Changing a minibinder against a CBS domain-containing protein

Target, a CBS domain-containing protein: MGTMPVRHLDCSPVVTVPATAPVREVVEELNGDDTDAVVVVDGAEPVGIVTFEDVALAIPHHDDVASMPAREVMTPNPVVLPESADAMDLPRVVDDHDVEQVPLVDADGNLTGIVGMTELVASVSEELRAVGDARDAYSPDYLDTARESRPSREGRVFRLSVGTED

Starting binder: SYRRRLARRARFLQRLVPALAEYAPSPELVAEFAELMKEFDEVAEEDDDSDEGDEKMEELFEMMKRIQRRMIVDIVLNSNQ

All structures and binding effects described here were predicted by computation, and none was measured in an experiment.

Design 1. The starting binder, the first parent sequence, received R5H, R9K, L20T and S79A. Arg5 had formed salt bridges with target Asp98 and Glu100, Arg9 with Glu100, and Leu20 had touched target Ala56; Ser79 had no steady partner. The set was predicted to weaken binding. His5 lost its contacts, while Lys9 and Thr20 kept their partners. Polar threonine may have suited Ala56 less well than leucine.

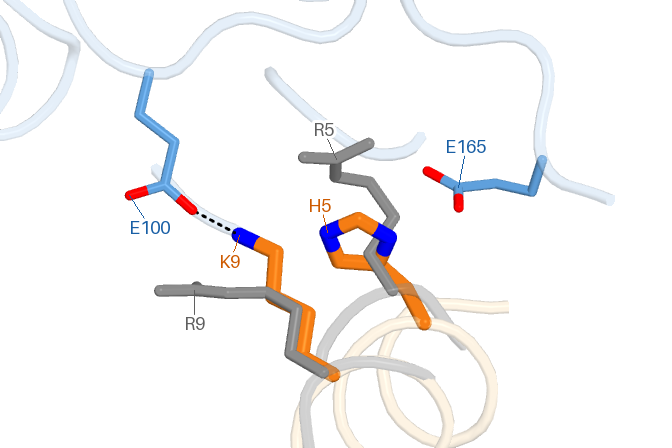
R5H and R9K near target Glu100, with the old binder overlaid on the new pose, old side chains gray, new ones orange and target residues blue. In every panel, a dashed line is a polar contact in that particular model; a bond that most other predictions lack is treated as absent in the text.

Design 2. S1Y, F12W, L20Q and I72M came next. Ser1 had been free, while Phe12 had touched target Glu53 and Leu57, Leu20 target Ala56, and Ile72 target Phe52, Val55 and Ala56. Binding was predicted to weaken greatly. Tyr1 and Met72 added contacts and Trp12 kept its partners, but Gln20 only grazed Ala56, suggesting a cost to losing nonpolar packing there.

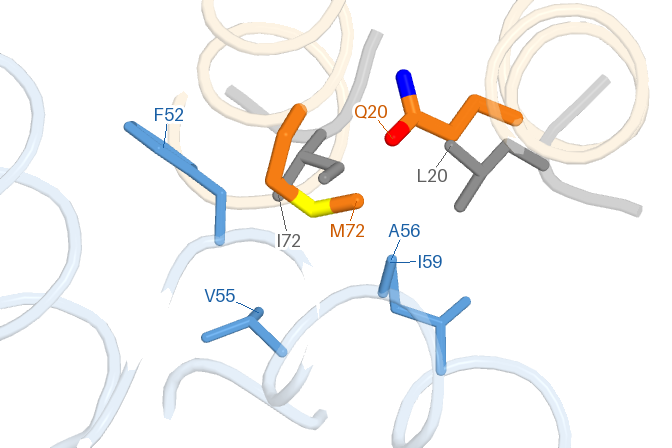
I72M and L20Q beside target Phe52, Val55, Ala56 and Ile59.

Design 3. F12R and I72V altered two of those same contacting residues, while E22K and E59D altered positions without steady partners. The combination was predicted to be helpful and became the parent sequence. Arg12 formed salt bridges with target Glu53 and Asp98, and Val72 added target Ile59 as the binder shifted. A positive charge plausibly suited this acidic patch, though no change was tested alone.

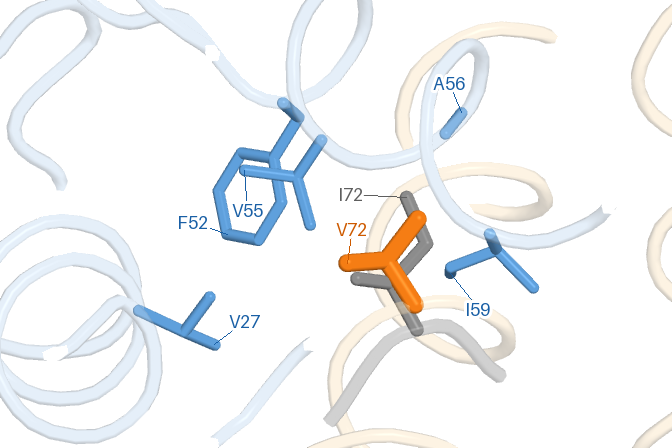
I72V among target Val27, Phe52, Val55, Ala56 and Ile59.

Design 4. The changes were L16D, L20Q, Q68T and L77I. Binder Leu16, Leu20 and Gln68 had all touched target Ala56, and Leu77 had lain against target Arg24, Val27 and Glu28. This was predicted to be very harmful. Asp16 sat near target Glu53, Gln20 and Thr68 made little or no contact, and Ile77 lost Arg24. Charge repulsion and poorer packing were likely causes.

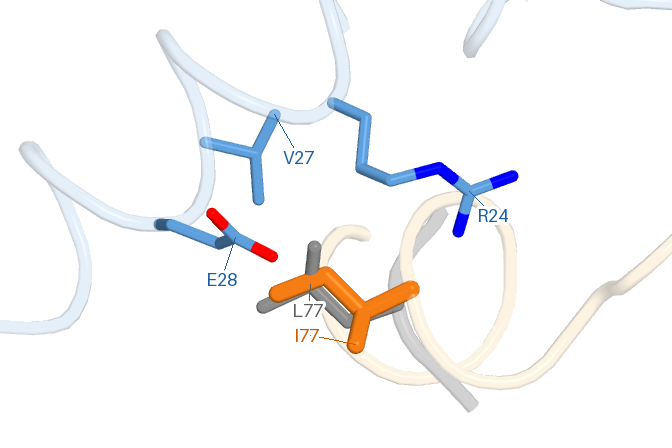
L77I beside target Arg24, Val27 and Glu28.

Design 5. S1Y, at the free terminus, accompanied L16Y, K65N and V73P. Leu16 had touched target Glu53, Ala56 and Leu57, Lys65 target Glu100, and Val73 target Asn31 and Phe52. Together they were predicted to weaken binding sharply. Tyr16 lost Leu57, and Asn65 made no salt bridge. Pro73 stayed in contact, but proline lacks a backbone hydrogen-bond donor and may have strained the third helix.

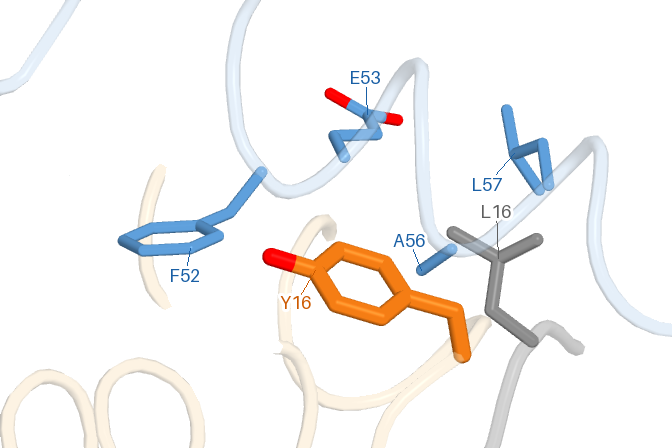
L16Y near target Phe52, Glu53, Ala56 and Leu57.

Design 6. This design combined R5Q, I75V, V76A and L77I. Arg5 had paired with target Asp95, Ile75 had touched target Ile59, Val76 target Val23, Val27 and Ala66, and Leu77 the patch around Val27. The predicted effect was harmful. Gln5 made a hydrogen bond in place of the salt bridge, and Val75 kept Ile59. Ala76 gained a backbone hydrogen bond but lost Val23 and Ala66, probably leaving that hydrophobic site underfilled.

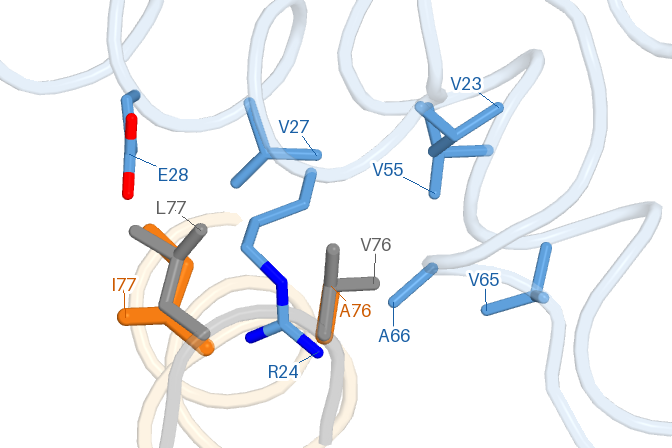
V76A and L77I with target Val23, Arg24, Val27 and Ala66.

Design 7. R12K, Y23P, V72L and V76F were tried together. Arg12 had paired with target Glu53 and Asp98, Tyr23 had touched target Ile59 and Pro60, and the valines had met the patches around target Phe52 and Val27. The set was predicted to be severely harmful. The binder could not be placed reliably, so contacts offered no explanation. Crowding and a helix-disrupting proline were both possible.

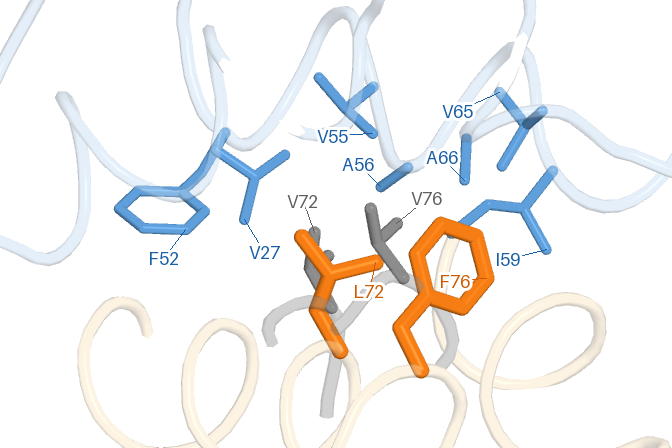
V76F and V72L overlaid on the parent's pose, near target Val27, Phe52 and Ile59.

Design 8. Next came R5E, R9F, V73L and L77Y. The arginines had paired with target Asp95 and Glu100, Val73 had touched target Asn31 and Phe52, and Leu77 target Arg24, Val27 and Glu28. Binding was predicted to weaken. Glu5 faced the like-charged Asp95, and Phe9 and Tyr77 made only glancing contacts, although Leu73 added Val27. Poorer charge matching and looser packing probably both contributed.

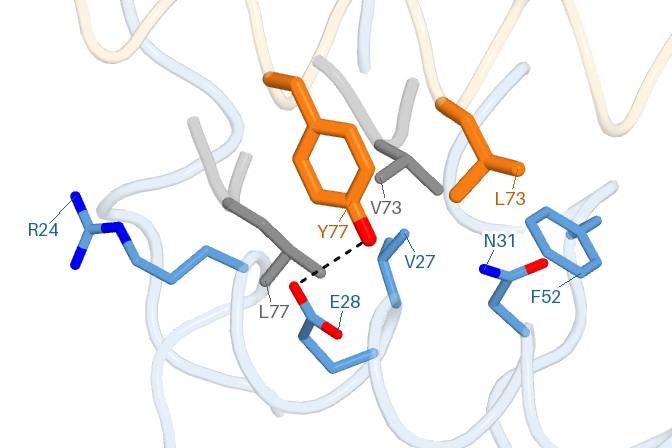
V73L and L77Y beside target Val27, Glu28, Asn31 and Phe52.

Design 9. The parent sequence received L16W, Q68H, V76E and L77I. Leu16 and Gln68 had shared target Ala56, while Val76 and Leu77 had shared target Val27. These changes were predicted to weaken binding greatly. Trp16 retained only target Leu57, His68 met target Phe52, and Glu76 left Val27 for target Ile59 and Val65. A charged group likely fitted poorly among these nonpolar residues.

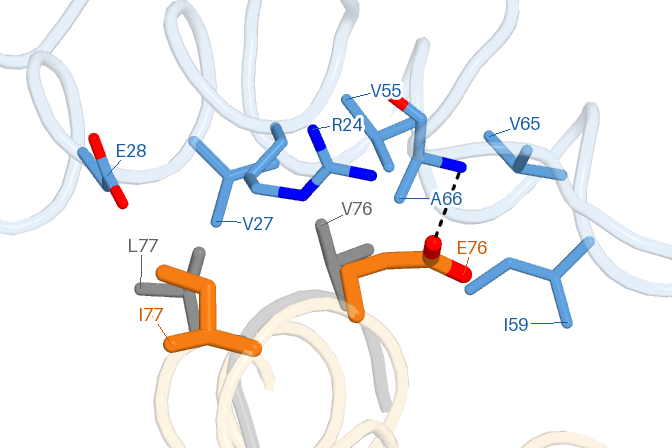
V76E and L77I near target Val27, Ile59, Val65 and Ala66.

Design 10. L16F, Y23W, V73M and L77F enlarged four side chains, whose target partners had included Ala56, Pro60, Phe52 and Val27, respectively. The combination was predicted to be harmful. Phe16 kept only target Leu57, and Trp23 lacked tyrosine's hydrogen bond to the Pro60 backbone, while Met73 and Phe77 held their contacts. The extra bulk may have pushed the binder into a poorer fit.

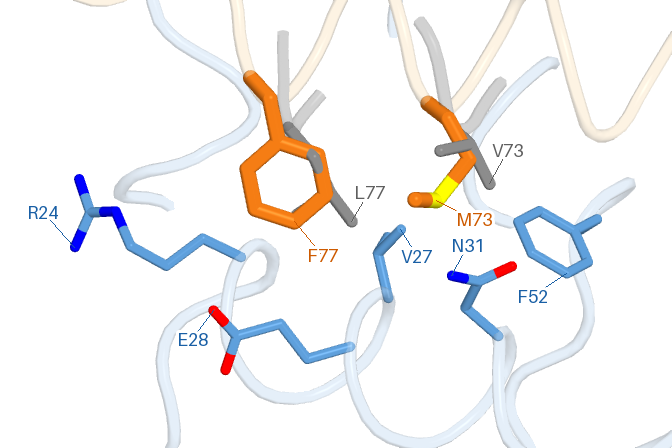
L77F and V73M with target Arg24, Val27, Asn31 and Phe52.

Design 11. K65E, Q68N, R69Y and V72Q all lay in the third helix. Lys65 and Arg69 had paired with target Glu100 and Asp36, while Gln68 and Val72 had shared target Ala56. Binding was predicted to weaken substantially. Both salt bridges vanished, and Asn68 had no steady partner. Gln72 formed hydrogen bonds to the target backbone, but these perhaps failed to repay burying a polar amide.

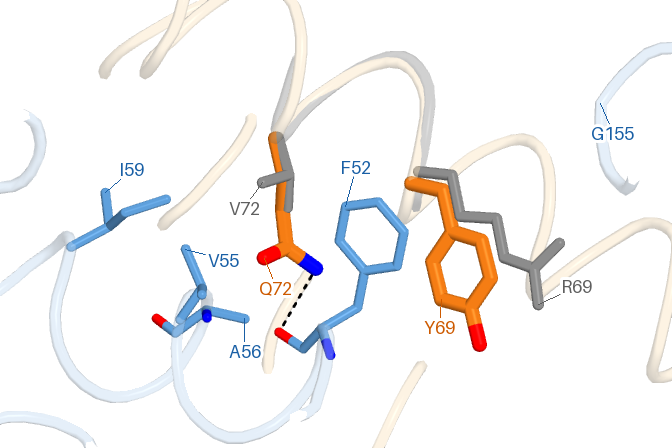
V72Q and R69Y near target Phe52, Ala56 and Ile59, with the old binder overlaid on the new pose.

Design 12. The changes were Y23K, E58F, Q68H and R69N. Tyr23 had touched target Ile59 and Pro60, Gln68 target Ala56, and Arg69 target Asp36 and Phe52; Glu58 had been free. This design was predicted to strengthen binding and became the parent sequence. Lys23 kept Ile59, Asn69 kept Phe52, Phe58 stayed free, and His68 lay against target Phe52 and Glu53. Binder Leu13 and Ala19 also reached Glu53 and Pro60. The broader packing may have outweighed the salt bridges lost to target Asp36 and from binder Lys65 to target Glu100.

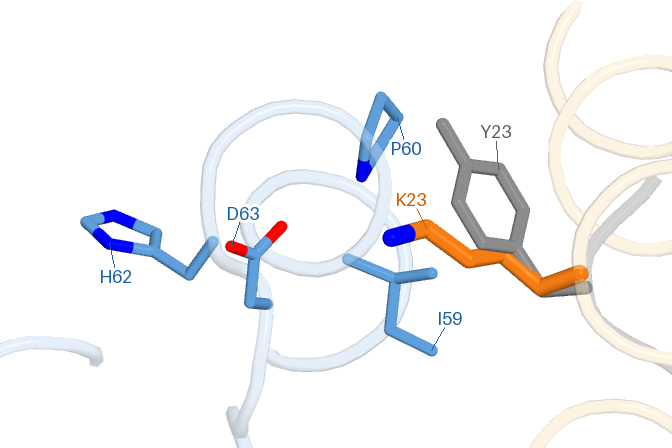
Y23K near target Ile59 and Pro60, with the old binder overlaid on the new pose.

Design 13. L20D, K23Q, F61M and L77S followed. Leu20 and Lys23 had shared target Ile59, Leu77 had covered target Arg24, Val27 and Glu28, and Phe61 had no steady partner. The predicted effect was very harmful. Asp20 and Gln23 merely brushed the target, and Ser77 lost contact. Removing two hydrophobic leucines from the interface was the likeliest cause.

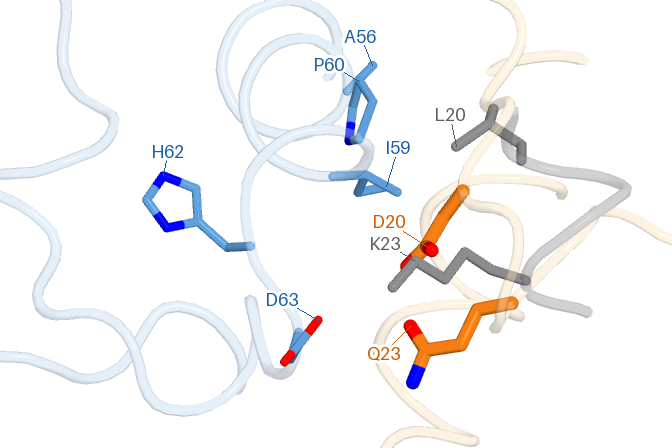
K23Q and L20D beside target Ala56, Ile59, Pro60 and Asp63.

Design 14. Y2M, D54F, E55F and Q81N altered peripheral residues: Glu55 and Gln81 had grazed target Arg156 and Arg24, and the others had been free. The set was predicted to be harmless, without clear benefit, and was not kept. Met2 reached target Pro91 and Met117, Phe54 target Pro140, and Phe55 target Val121 and Leu128. The contacts did not explain why this brought no gain.

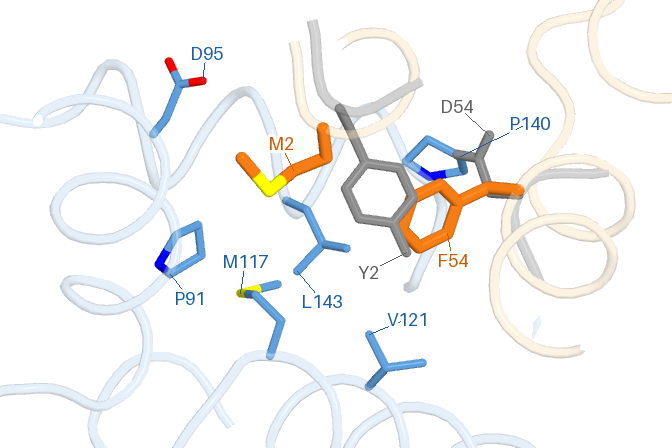
Y2M and D54F near target Pro91, Met117 and Pro140, with the old binder overlaid on the new pose.

Design 15. This design carried Y2L, R5K, F58M and N69L. Arg5 had paired with target Asp98 and Glu100, Asn69 had touched target Phe52, and the others had been free. It was predicted to weaken binding. Lys5 kept only Asp98, Leu69 kept Phe52, and binder His68 lost target Glu53. These modest differences left the cause unclear.

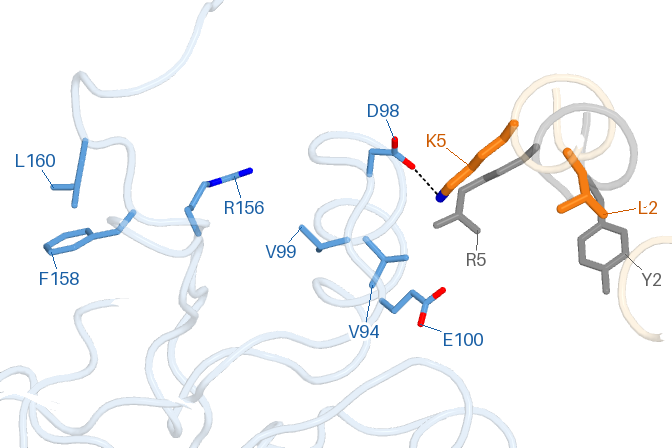
R5K and Y2L with target Val94, Asp98 and Glu100.

Design 16. Y2M, R5V, N80P and Q81N replaced the free Tyr2, the salt-bridged Arg5, and two tail residues that had brushed target Arg24. Binding was predicted to stay about the same, and the parent sequence was retained. None of the new residues made steady contact, although binder Val76 gained a backbone hydrogen bond to Arg24. The Arg5 salt bridges therefore seemed dispensable here.

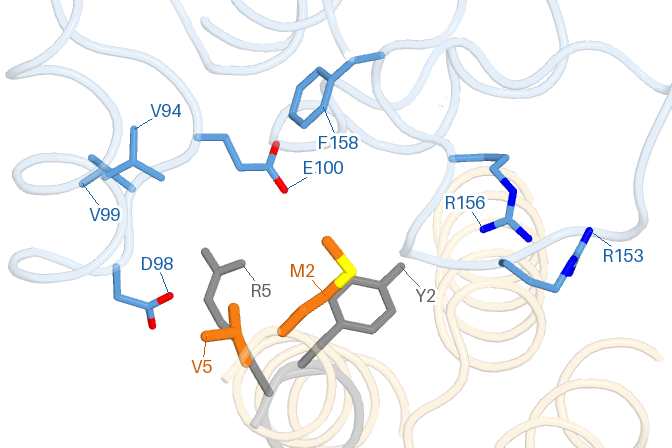
R5V and Y2M with target Asp98, Val99 and Glu100.

Design 17. R5P, R12L, L16M and K65Q came together. Both arginines had paired with target Asp98, Lys65 with target Asp36, and Leu16 had touched target Ala56 and Leu57. They were predicted to be harmful. Pro5 and Gln65 lost contact, Leu12 rested against target Glu53, and Met16 kept only Leu57. Removing three positive charges at once probably suited the acidic surface poorly.

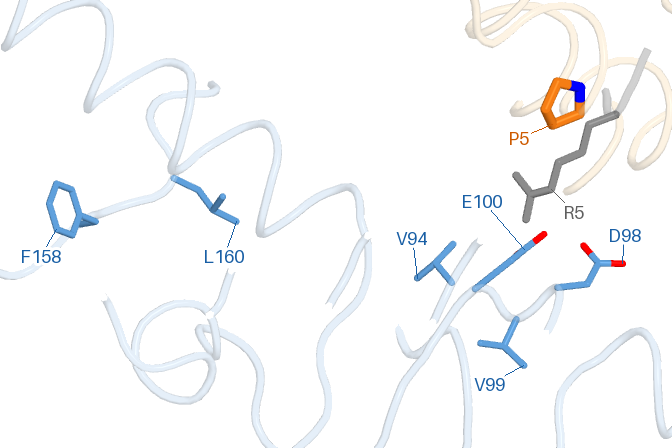
R5P near target Val94, Asp98 and Glu100.

Design 18. The changes were R5F, K23Y, N80P and Q81N. Arg5 had paired with target Asp98 and Glu100, Lys23 had touched target Ile59, and the tail had grazed target Arg24. The set was predicted to be harmless but no improvement, and was not kept. Phe5 lay against target Val94, Val99 and Glu100, and Tyr23 regained target Pro60. Both positions appeared to tolerate different chemistries.

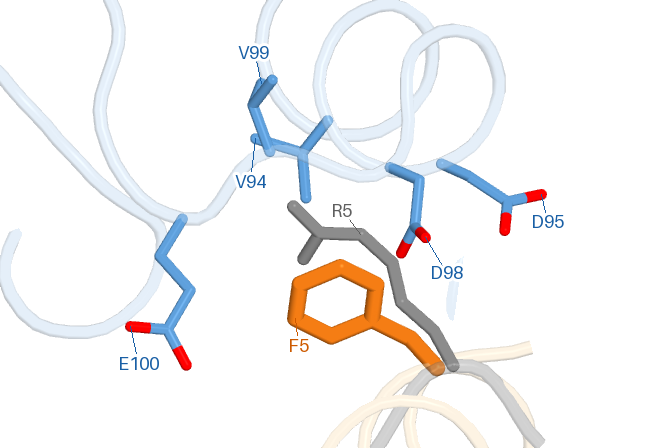
R5F near target Val94, Val99 and Glu100, with the old binder overlaid on the new pose.

Design 12 was the best overall and was predicted to bind far more strongly than the start. It carried F12R, E22K, E59D and I72V from design 3, plus Y23K, E58F, Q68H and R69N.

Final binder: SYRRRLARRARRLQRLVPALAKKAPSPELVAEFAELMKEFDEVAEEDDDSDEGDEKMFDLFEMMKRIHNRMVVDIVLNSNQ

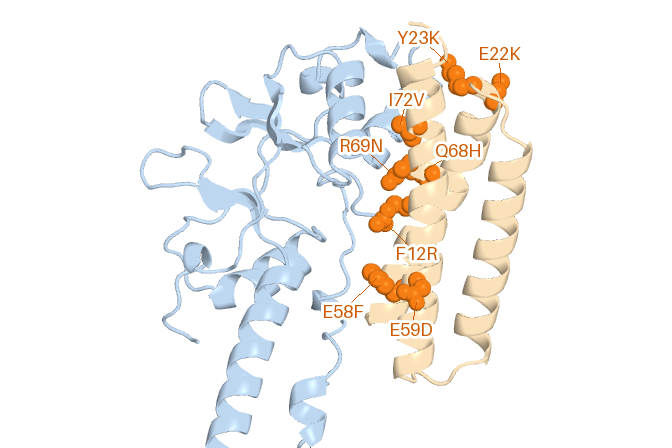
The final complex, with the target pale blue, the binder pale orange and side chains that differ from the start as orange spheres.

The predictions favored a hydrophobic center of moderately sized side chains. Binder Leu16, Leu20, Val72, Val73 and Ile75 covered the target surface from Phe52 to Ile59, while binder Val76 and Leu77 covered the patch around target Val27. Beside this center, they favored positive charges, with binder Arg9, Arg12 and Lys65 facing target Glu100, Asp98 and Asp36. Binder His68 and Asn69 fitted against target Phe52, and binder positions 5 and 23 and the tail allowed some variety.

The predictions disfavored polar or acidic residues at binder positions 16, 20, 72, 76 and 77, aromatic bulk at 16, alanine at 76, and proline within the contacting helices. Extra peripheral contacts brought no predicted gain. Because changes always came in groups, each of these preferences remained an inference.